A protein surface that mixes oily side chains, charged groups and bare backbone poses a chemical problem: a binder must cover the nonpolar parts while replacing the water it strips from the polar ones. Here the surface belongs to a Secretin/TonB short N-terminal domain-containing protein from Sphingomonas sp. Leaf231, and the binder is a nanobody. Every structure and binding outcome below is computed, not measured.

Target sequence: MLHSAIWPIIAATWLMGAAPLSSRDAAAQIWQFDIPQQGAAGGIAAFSRQAMTVQLLAARDAVQGRRTNRLHGGYSVEAGLTKLLRGSGLRWLRTGPTTYSVVSVDKDHRQ

Starting nanobody: QVQLVESGGGLVQAGGSLRLSCAASGSTSSILKMGWYRQAPGKERELVAAINTGGDKTYYADSVKGRFTISRDNAKNTVYLQMNSLKPEDTAVYYCAAFENFPFGTYWGQGTQVTVSS

Co-folded model of the target and the binder:
Amino acid sequence: MLHSAIWPIIAATWLMGAAPLSSRDAAAQIWQFDIPQQGAAGGIAAFSRQAMTVQLLAARDAVQGRRTNRLHGGYSVEAGLTKLLRGSGLRWLRTGPTTYSVVSVDKDHRQ
Amino acid sequence: QVQLVESGGGLVQAGGSLRLSCAASGSTSSILKMGWYRQAPGKERELVAAINTGGDKTYYADSVKGRFTISRDNAKNTVYLQMNSLKPEDTAVYYCAAFENFPFGTYWGQGTQVTVSS
């Protein structure tokens, strides 16, 4: 199910290390990236290392066997994730002020 | 399967210094970055400083820049937070966090109290 999380200002996820949304908009912060095209596990890990304030969550089964794009230059987290994951079979969801989940595109949602 | 143990908290006068340590043990090869968070009573937990595994990138919250320094000893799987010029506003429980590659997620320590009196 592709639900954007409600606009939670305060959630358990926030207590697990998210910066307060009211102190800065983490989604607007620009980070510098230098990530080669590679297996998705490596690309997502590189993204997480370079966007220092952001937490990424992904299941091993979701990323296994997929590849992510090259990402070079300054991007917001959401713009960067979109470019990183384009065509990979993965997509992102914002699950807290600085927390994002990477999940597979639901291709088998049928009857 | 990562355990984090913080130490070095305590009571200190304003203007003083403390050094926090966070030793990581267990399956540490998948850790991408480590950091320090703090939570004061009645406030949200906030990121104070972070360092990646290679030690070549750091982050500091604006409120601590120039006063706090994060560093890493890879041989000991330990990160340190050197806190100088402490202010009463720095009073909080400080938590160590480690961010893992697979599964992607976060491990937290138990926290160490830092109290800065005027």

Numbering runs sequentially along each chain, without an antibody scheme. Each round makes swaps in the parent sequence, the best nanobody so far. The first parent has no reliably predicted position on the target.

Round 1 swaps Asn52 to Arg and Lys57 to Ile in CDR2, and Asn101 to His in CDR3. With these in place, recognition of the target is predicted to deteriorate. Neither version docks convincingly, so there are no contacts to explain why.

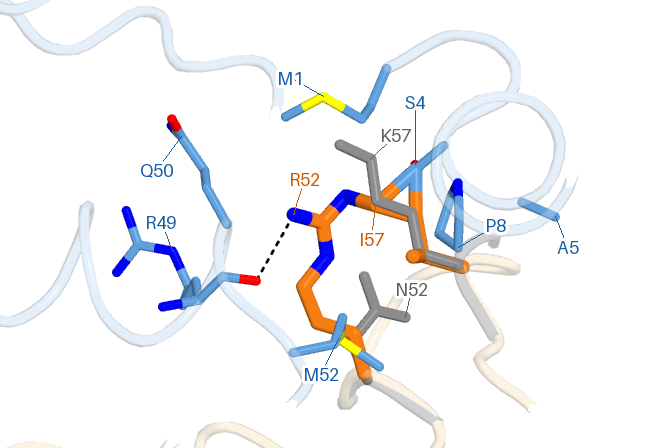
Asn52 to Arg and Lys57 to Ile near target Arg49, Gln50 and Met52, with old side chains gray, new ones orange and target residues blue. Only one of the repeated predictions is pictured each time, with dashes for its possible hydrogen bonds; only those that persist from model to model count as bonds in the text.

Round 2 swaps Lys57 to Leu in CDR2 and Phe104 to Ile in CDR3. Predicted binding is impaired. A charge and an aromatic ring give way to branched hydrocarbons, but the placement stays uncertain and neither swap can be singled out.

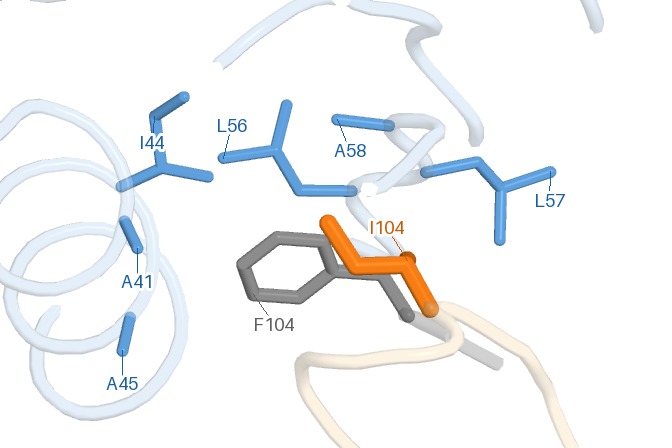
Phe104 to Ile, with target Ala41, Ile44, Ala45 and Leu56 to Ala58.

Round 3 swaps Gly105 to Trp in CDR3. The variant is modelled as a worse binder than the parent. The largest side chain replaces a flexible glycine without settling the nanobody on the target.

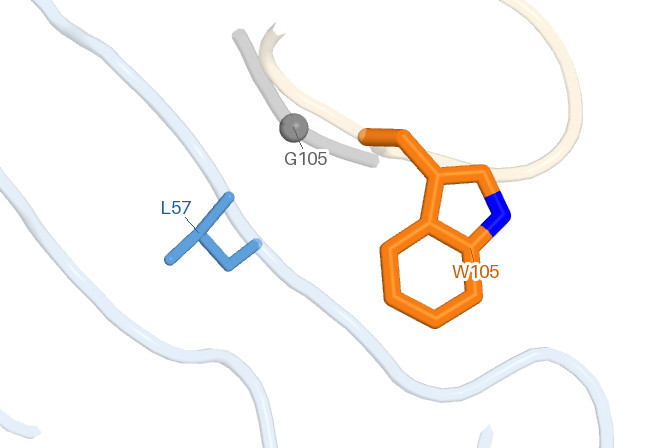
Gly105 to Trp beside target Leu57.

Round 4 swaps Phe104 to Leu in CDR3. Set against the parent, this is computed to be a roughly equivalent binder. The variant does find a placement, with its leucine against target Leu57 and Ala58, but that nonpolar contact brings no clear advantage and the parent stays.

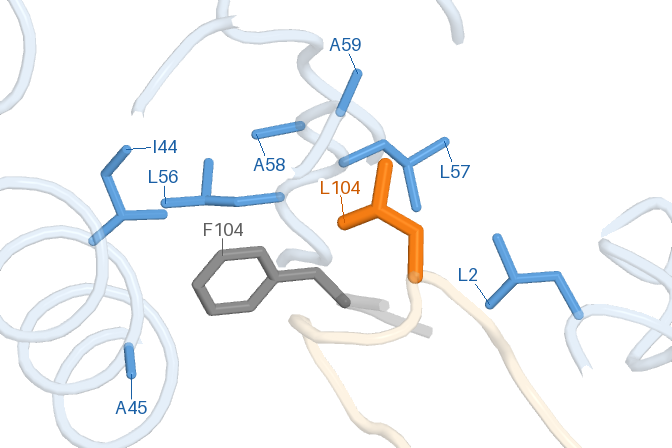
Phe104 to Leu among target Ile44, Ala45, Leu57 and Ala58.

Round 5 swaps Gly105 to Thr and Thr106 to His in CDR3. Recognition is expected to deteriorate. These polar side chains could form hydrogen bonds, but no dependable complex emerges in which to look for them.

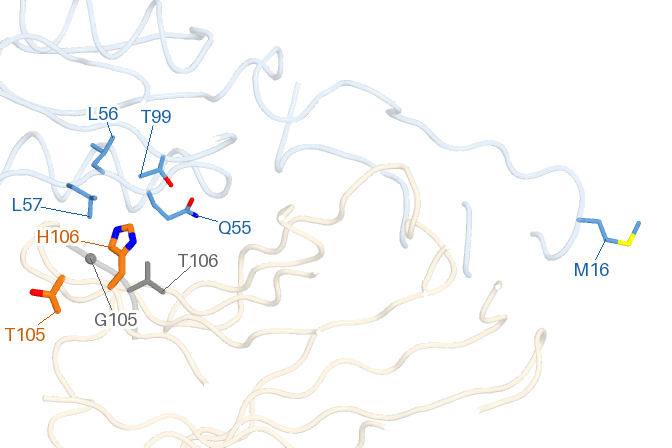
Gly105 to Thr and Thr106 to His near target Gln55, Leu56 and Leu57.

Round 6 swaps Gly54 to Asp and Gly55 to Asp in CDR2. Predicted binding is greatly improved, and this becomes the parent sequence. The nanobody now has a defined placement, in which its Asp54 lies against target Arg49 and forms a salt bridge, while its Asp55 makes no lasting contact. Pairing opposite charges plausibly anchors the loop, though replacing glycines may also stiffen it, and the swaps are not tested separately.

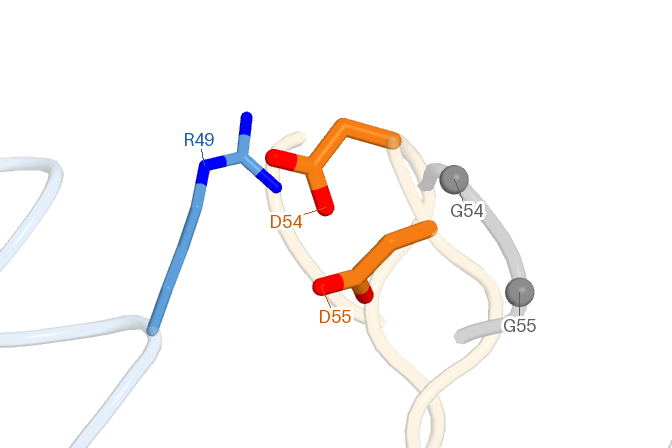
Gly54 to Asp and Gly55 to Asp, with target Arg49.

Round 7 swaps Asn52 to Arg in CDR2, and Asn101 to Gly and Phe102 to Leu in CDR3. The variant is predicted to be a better binder than the parent, and all three swaps are kept. Like the asparagine, binder Arg52 hydrogen-bonds to the backbone of target Arg49 and rests on that residue and Met52. Binder Gly101 gives up the asparagine's contact with target Ile44 and its hydrogen bonds to Ser48, Leu56 and Ala58. Binder Leu102 keeps the phenylalanine's hold on target Ala41 and Arg60, adding a backbone hydrogen bond to the latter, but leaves Ile44, Ala58 and Val63.

The nanobody also shifts: its Leu32 meets target Ala45, its Phe104 meets target Ala41, and its Lys33 bonds to the backbone of target Ala51. Smaller CDR3 residues may allow a better overall seating that outweighs the local losses.

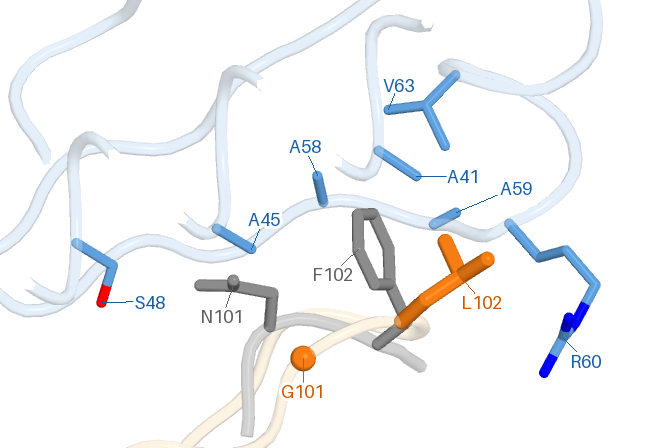
Asn101 to Gly and Phe102 to Leu, with target Ala41, Ser48, Ala58, Arg60 and Val63.

Round 8 swaps Gly105 to Lys in CDR3. Against the parent, this is modelled as a stronger binder, and it is carried forward. Glycine and lysine alike only graze target Leu56 and Leu57, so the contacts do not account for the gain.

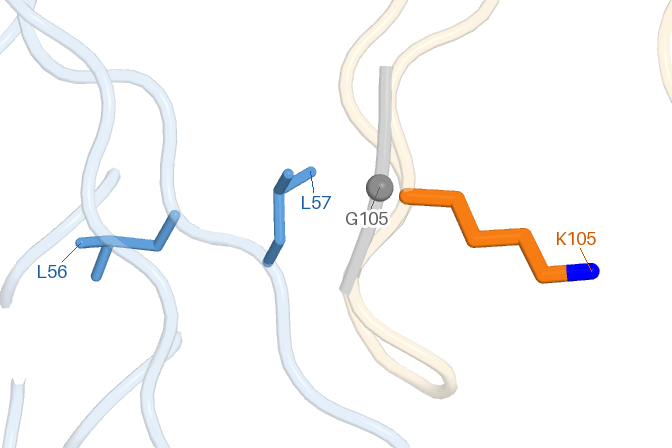
Gly105 to Lys beside target Leu56 and Leu57.

Round 9 swaps Asp54 to Gln in CDR2, and Pro103 to Ile and Phe104 to Leu in CDR3. Predicted recognition deteriorates sharply, and the placement becomes unreliable. Neutral glutamine cannot keep the salt bridge to target Arg49. The proline only brushes target Ala58 and Arg60 but may shape the loop, while the phenylalanine covers a broad nonpolar patch. Any of these losses could contribute.

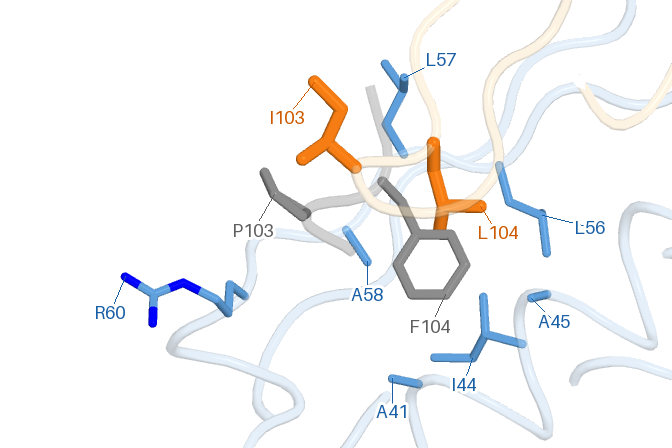
Pro103 to Ile and Phe104 to Leu, with target Ala41, Ile44, Ala45, Leu57, Ala58 and Arg60.

Round 10 swaps Phe99 to Ile in CDR3. Computed binding is impaired. Both side chains lie against target Gln55, though a flat ring may suit its amide better. Elsewhere, binder Leu102 and Thr106 lose hydrogen bonds to target Arg60 and Gln55. New contacts from binder Tyr37, Glu44 and Tyr59, to target Gln55, Pro97 and Gln29 respectively, evidently do not rescue the variant.

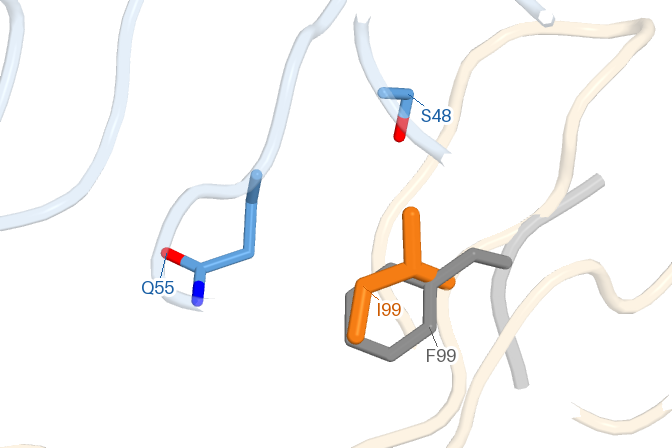
Phe99 to Ile near target Ser48 and Gln55.

Round 11 swaps Ala50 to Ile in CDR2. The variant is expected to bind about as well as the parent, which is retained. Isoleucine sits against target Met52, which alanine hardly reaches, and binder Tyr37 gains a hydrogen bond to target Gln55. Binder Leu102, Phe104 and Thr106 lose theirs to the target, so the gains and losses may cancel.

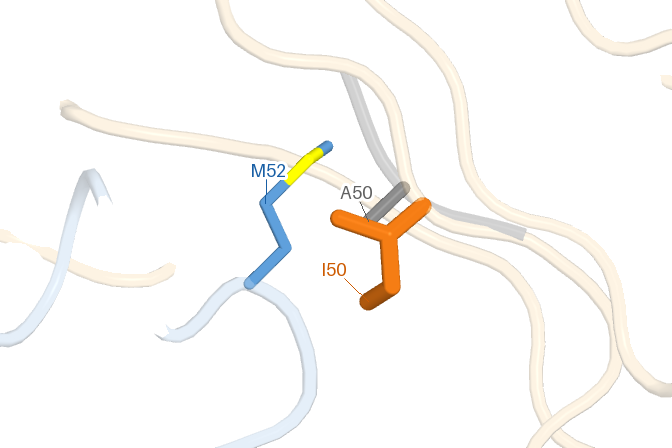
Ala50 to Ile beside target Met52.

Round 12 swaps Lys33 to Gln in CDR1, Arg52 to Trp in CDR2 and Phe99 to His in CDR3. This is predicted to be a much weaker binder than the parent, with no trustworthy placement. In the parent, Lys33 hydrogen-bonds to the backbone of target Ser48, Ala51, Met52 and Val54, and to the Ser48 side chain. An ammonium group suits such a cluster of oxygens, and shorter, neutral glutamine is probably a poor substitute. However, the binder's contacts through Arg52 and Phe99 are disturbed too, so the cause remains open.

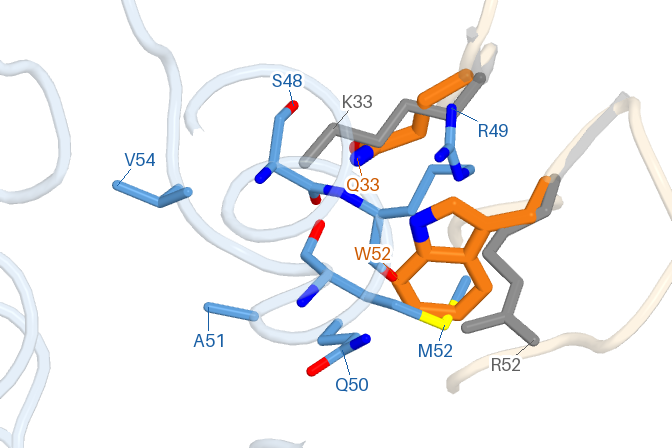
Lys33 to Gln and Arg52 to Trp, laid onto the parent's position by target Ser48, Arg49, Ala51, Met52 and Val54.

Round 13 swaps Tyr59 to Glu in CDR2. Recognition is expected to deteriorate. Glutamate still touches the tyrosine's partners, target Trp31, Met52 and Thr53, while binder Leu102 loses its backbone bond to target Arg60. A carboxylate likely suits this largely nonpolar patch less well than a ring.

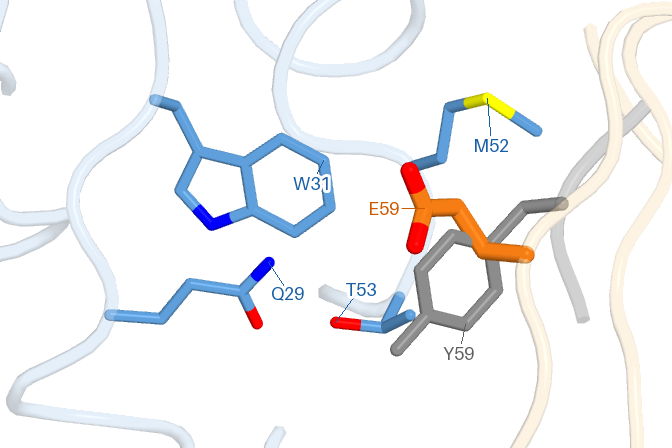
Tyr59 to Glu, with target Gln29, Trp31, Met52 and Thr53.

Round 14 swaps the same Tyr59 to Val. Modelled binding is severely impaired. Valine keeps target Met52 and Thr53 but falls short of Trp31. The nanobody shifts, and its Leu102 and Phe104 lose their backbone bonds to target Arg60 and Ala58. Since the longer glutamate costs less, reach seems to matter here beyond simple greasiness.

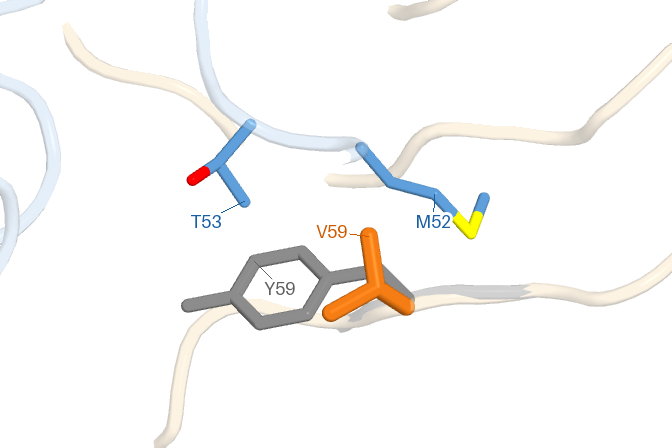
Tyr59 to Val near target Met52 and Thr53.

Round 15 swaps Phe104 to Leu in CDR3, alone on the current parent. The variant is computed to be a far worse binder. Phenylalanine spans target Ala41, Ile44, Ala45, Leu57 and Ala58, and pairs backbone to backbone with Ala58. Leucine touches only Ile44 and Ala58 and loses that pairing, while binder Leu102 comes off target Arg60. The same swap makes little difference in round 4, which suggests that the ring's breadth counts once the nanobody is well seated.

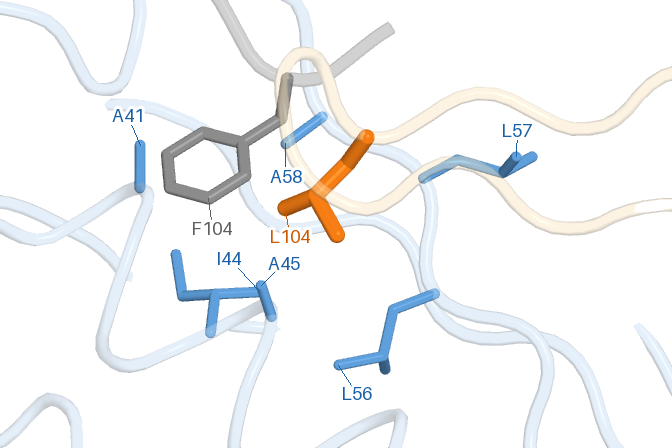
Phe104 to Leu among target Ala41, Ile44, Ala45, Leu57 and Ala58.

Round 16 swaps Tyr59 to Pro in CDR2. Set against the parent, this is a much weaker binder in the prediction, and it no longer docks reliably. Proline removes the ring that covers target Trp31, Met52 and Thr53. Lacking an amide hydrogen, it may also distort the nanobody's own backbone.

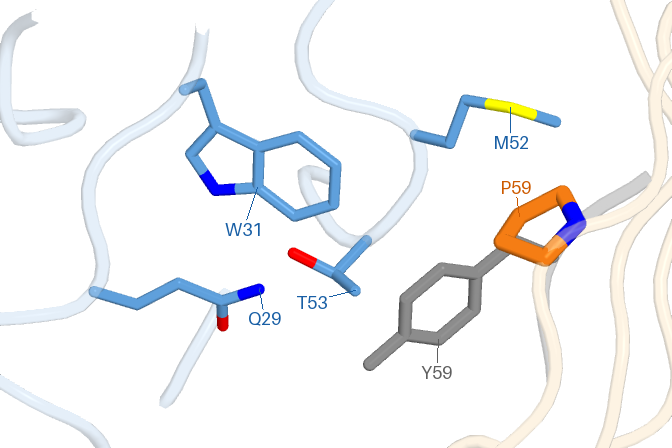
Tyr59 to Pro, laid onto the parent's position by target Gln29, Trp31, Met52 and Thr53.

Round 17 swaps Glu100 to Ser in CDR3. Recognition is predicted to improve, and the variant becomes the parent sequence. Neither residue touches the target steadily. Binder Leu32 gains contact with target Arg49, and binder Leu102 reaches target Val63 while giving up its backbone bond to Arg60. The benefit seems indirect, perhaps because a small neutral residue lets the loop settle differently.

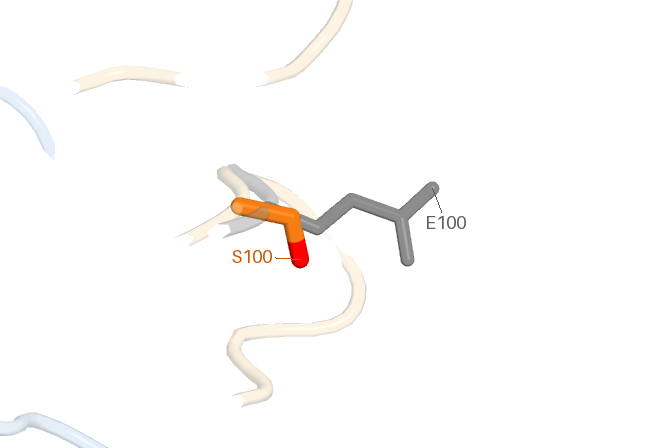
Glu100 to Ser, with no target residue close enough to be drawn.

Round 18 swaps Leu32 to Ile in CDR1, and Phe99 to Tyr and Leu102 to Ile in CDR3. Predicted binding is heavily impaired. Binder Ile32 keeps target Arg49 but loses Ala45, and binder Ile102 keeps target Ala41 but loses Arg60 and Val63. Binder Tyr99 leaves target Gln55 for Ser48 and Leu56, bonding to the latter's backbone. Binder Lys33 also stops packing against target Ser48, and binder Phe104 loses its backbone pairing with target Ala58. Conservative swaps can evidently upset a close fit, though none is isolated here.

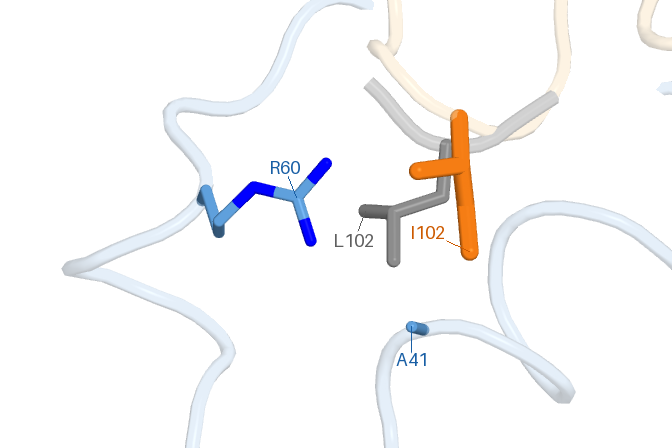
Leu102 to Ile, with target Ala41 and Arg60.

The best design is therefore that of round 17, with a confidently modelled interface and far better predicted binding than the start. It carries Asn52 to Arg, Gly54 to Asp, Gly55 to Asp, Glu100 to Ser, Asn101 to Gly, Phe102 to Leu and Gly105 to Lys.

Final nanobody: QVQLVESGGGLVQAGGSLRLSCAASGSTSSILKMGWYRQAPGKERELVAAIRTDDDKTYYADSVKGRFTISRDNAKNTVYLQMNSLKPEDTAVYYCAAFSGLPFKTYWGQGTQVTVSS

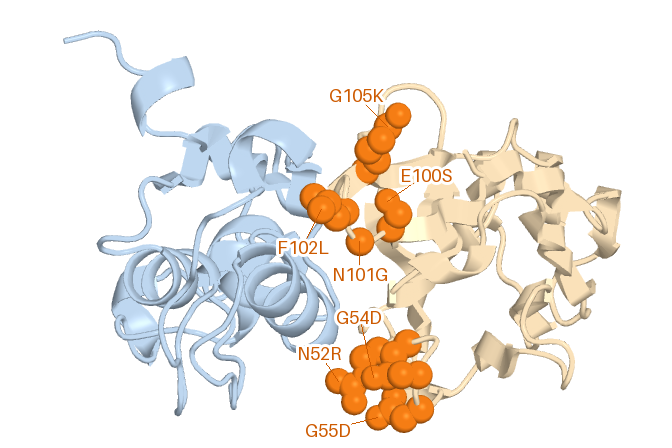
The whole final complex, with the target pale blue, the nanobody pale orange and the side chains that differ from the start as orange spheres.

For this target, the predictions favor two broad aromatic side chains on the binder: Phe104 over the nonpolar patch between the target's Ala41 to Ala45 helix and its Leu57 and Ala58 strand, and Tyr59 over target Trp31, Met52 and Thr53. Single swaps support both, along with Phe99 against target Gln55.

The favored polar contacts, tested only in combined swaps, are an acid at binder position 54 facing target Arg49, Arg52 bonding to that residue's backbone, and Lys33 among the target backbone oxygens from Ser48 to Val54. Binder leucines complete the fit, Leu32 on target Ala45 and Arg49, and Leu102 on target Ala41, Arg60 and Val63. With little direct contact, the models also prefer serine at binder position 100 and lysine at 105.

The predictions argue against shrinking the binder's aromatics, placing an acid or proline at its position 59, and treating leucine and isoleucine as freely interchangeable. They also caution against judging a swap by one new contact, since what it does to the rest of the interface can matter as much.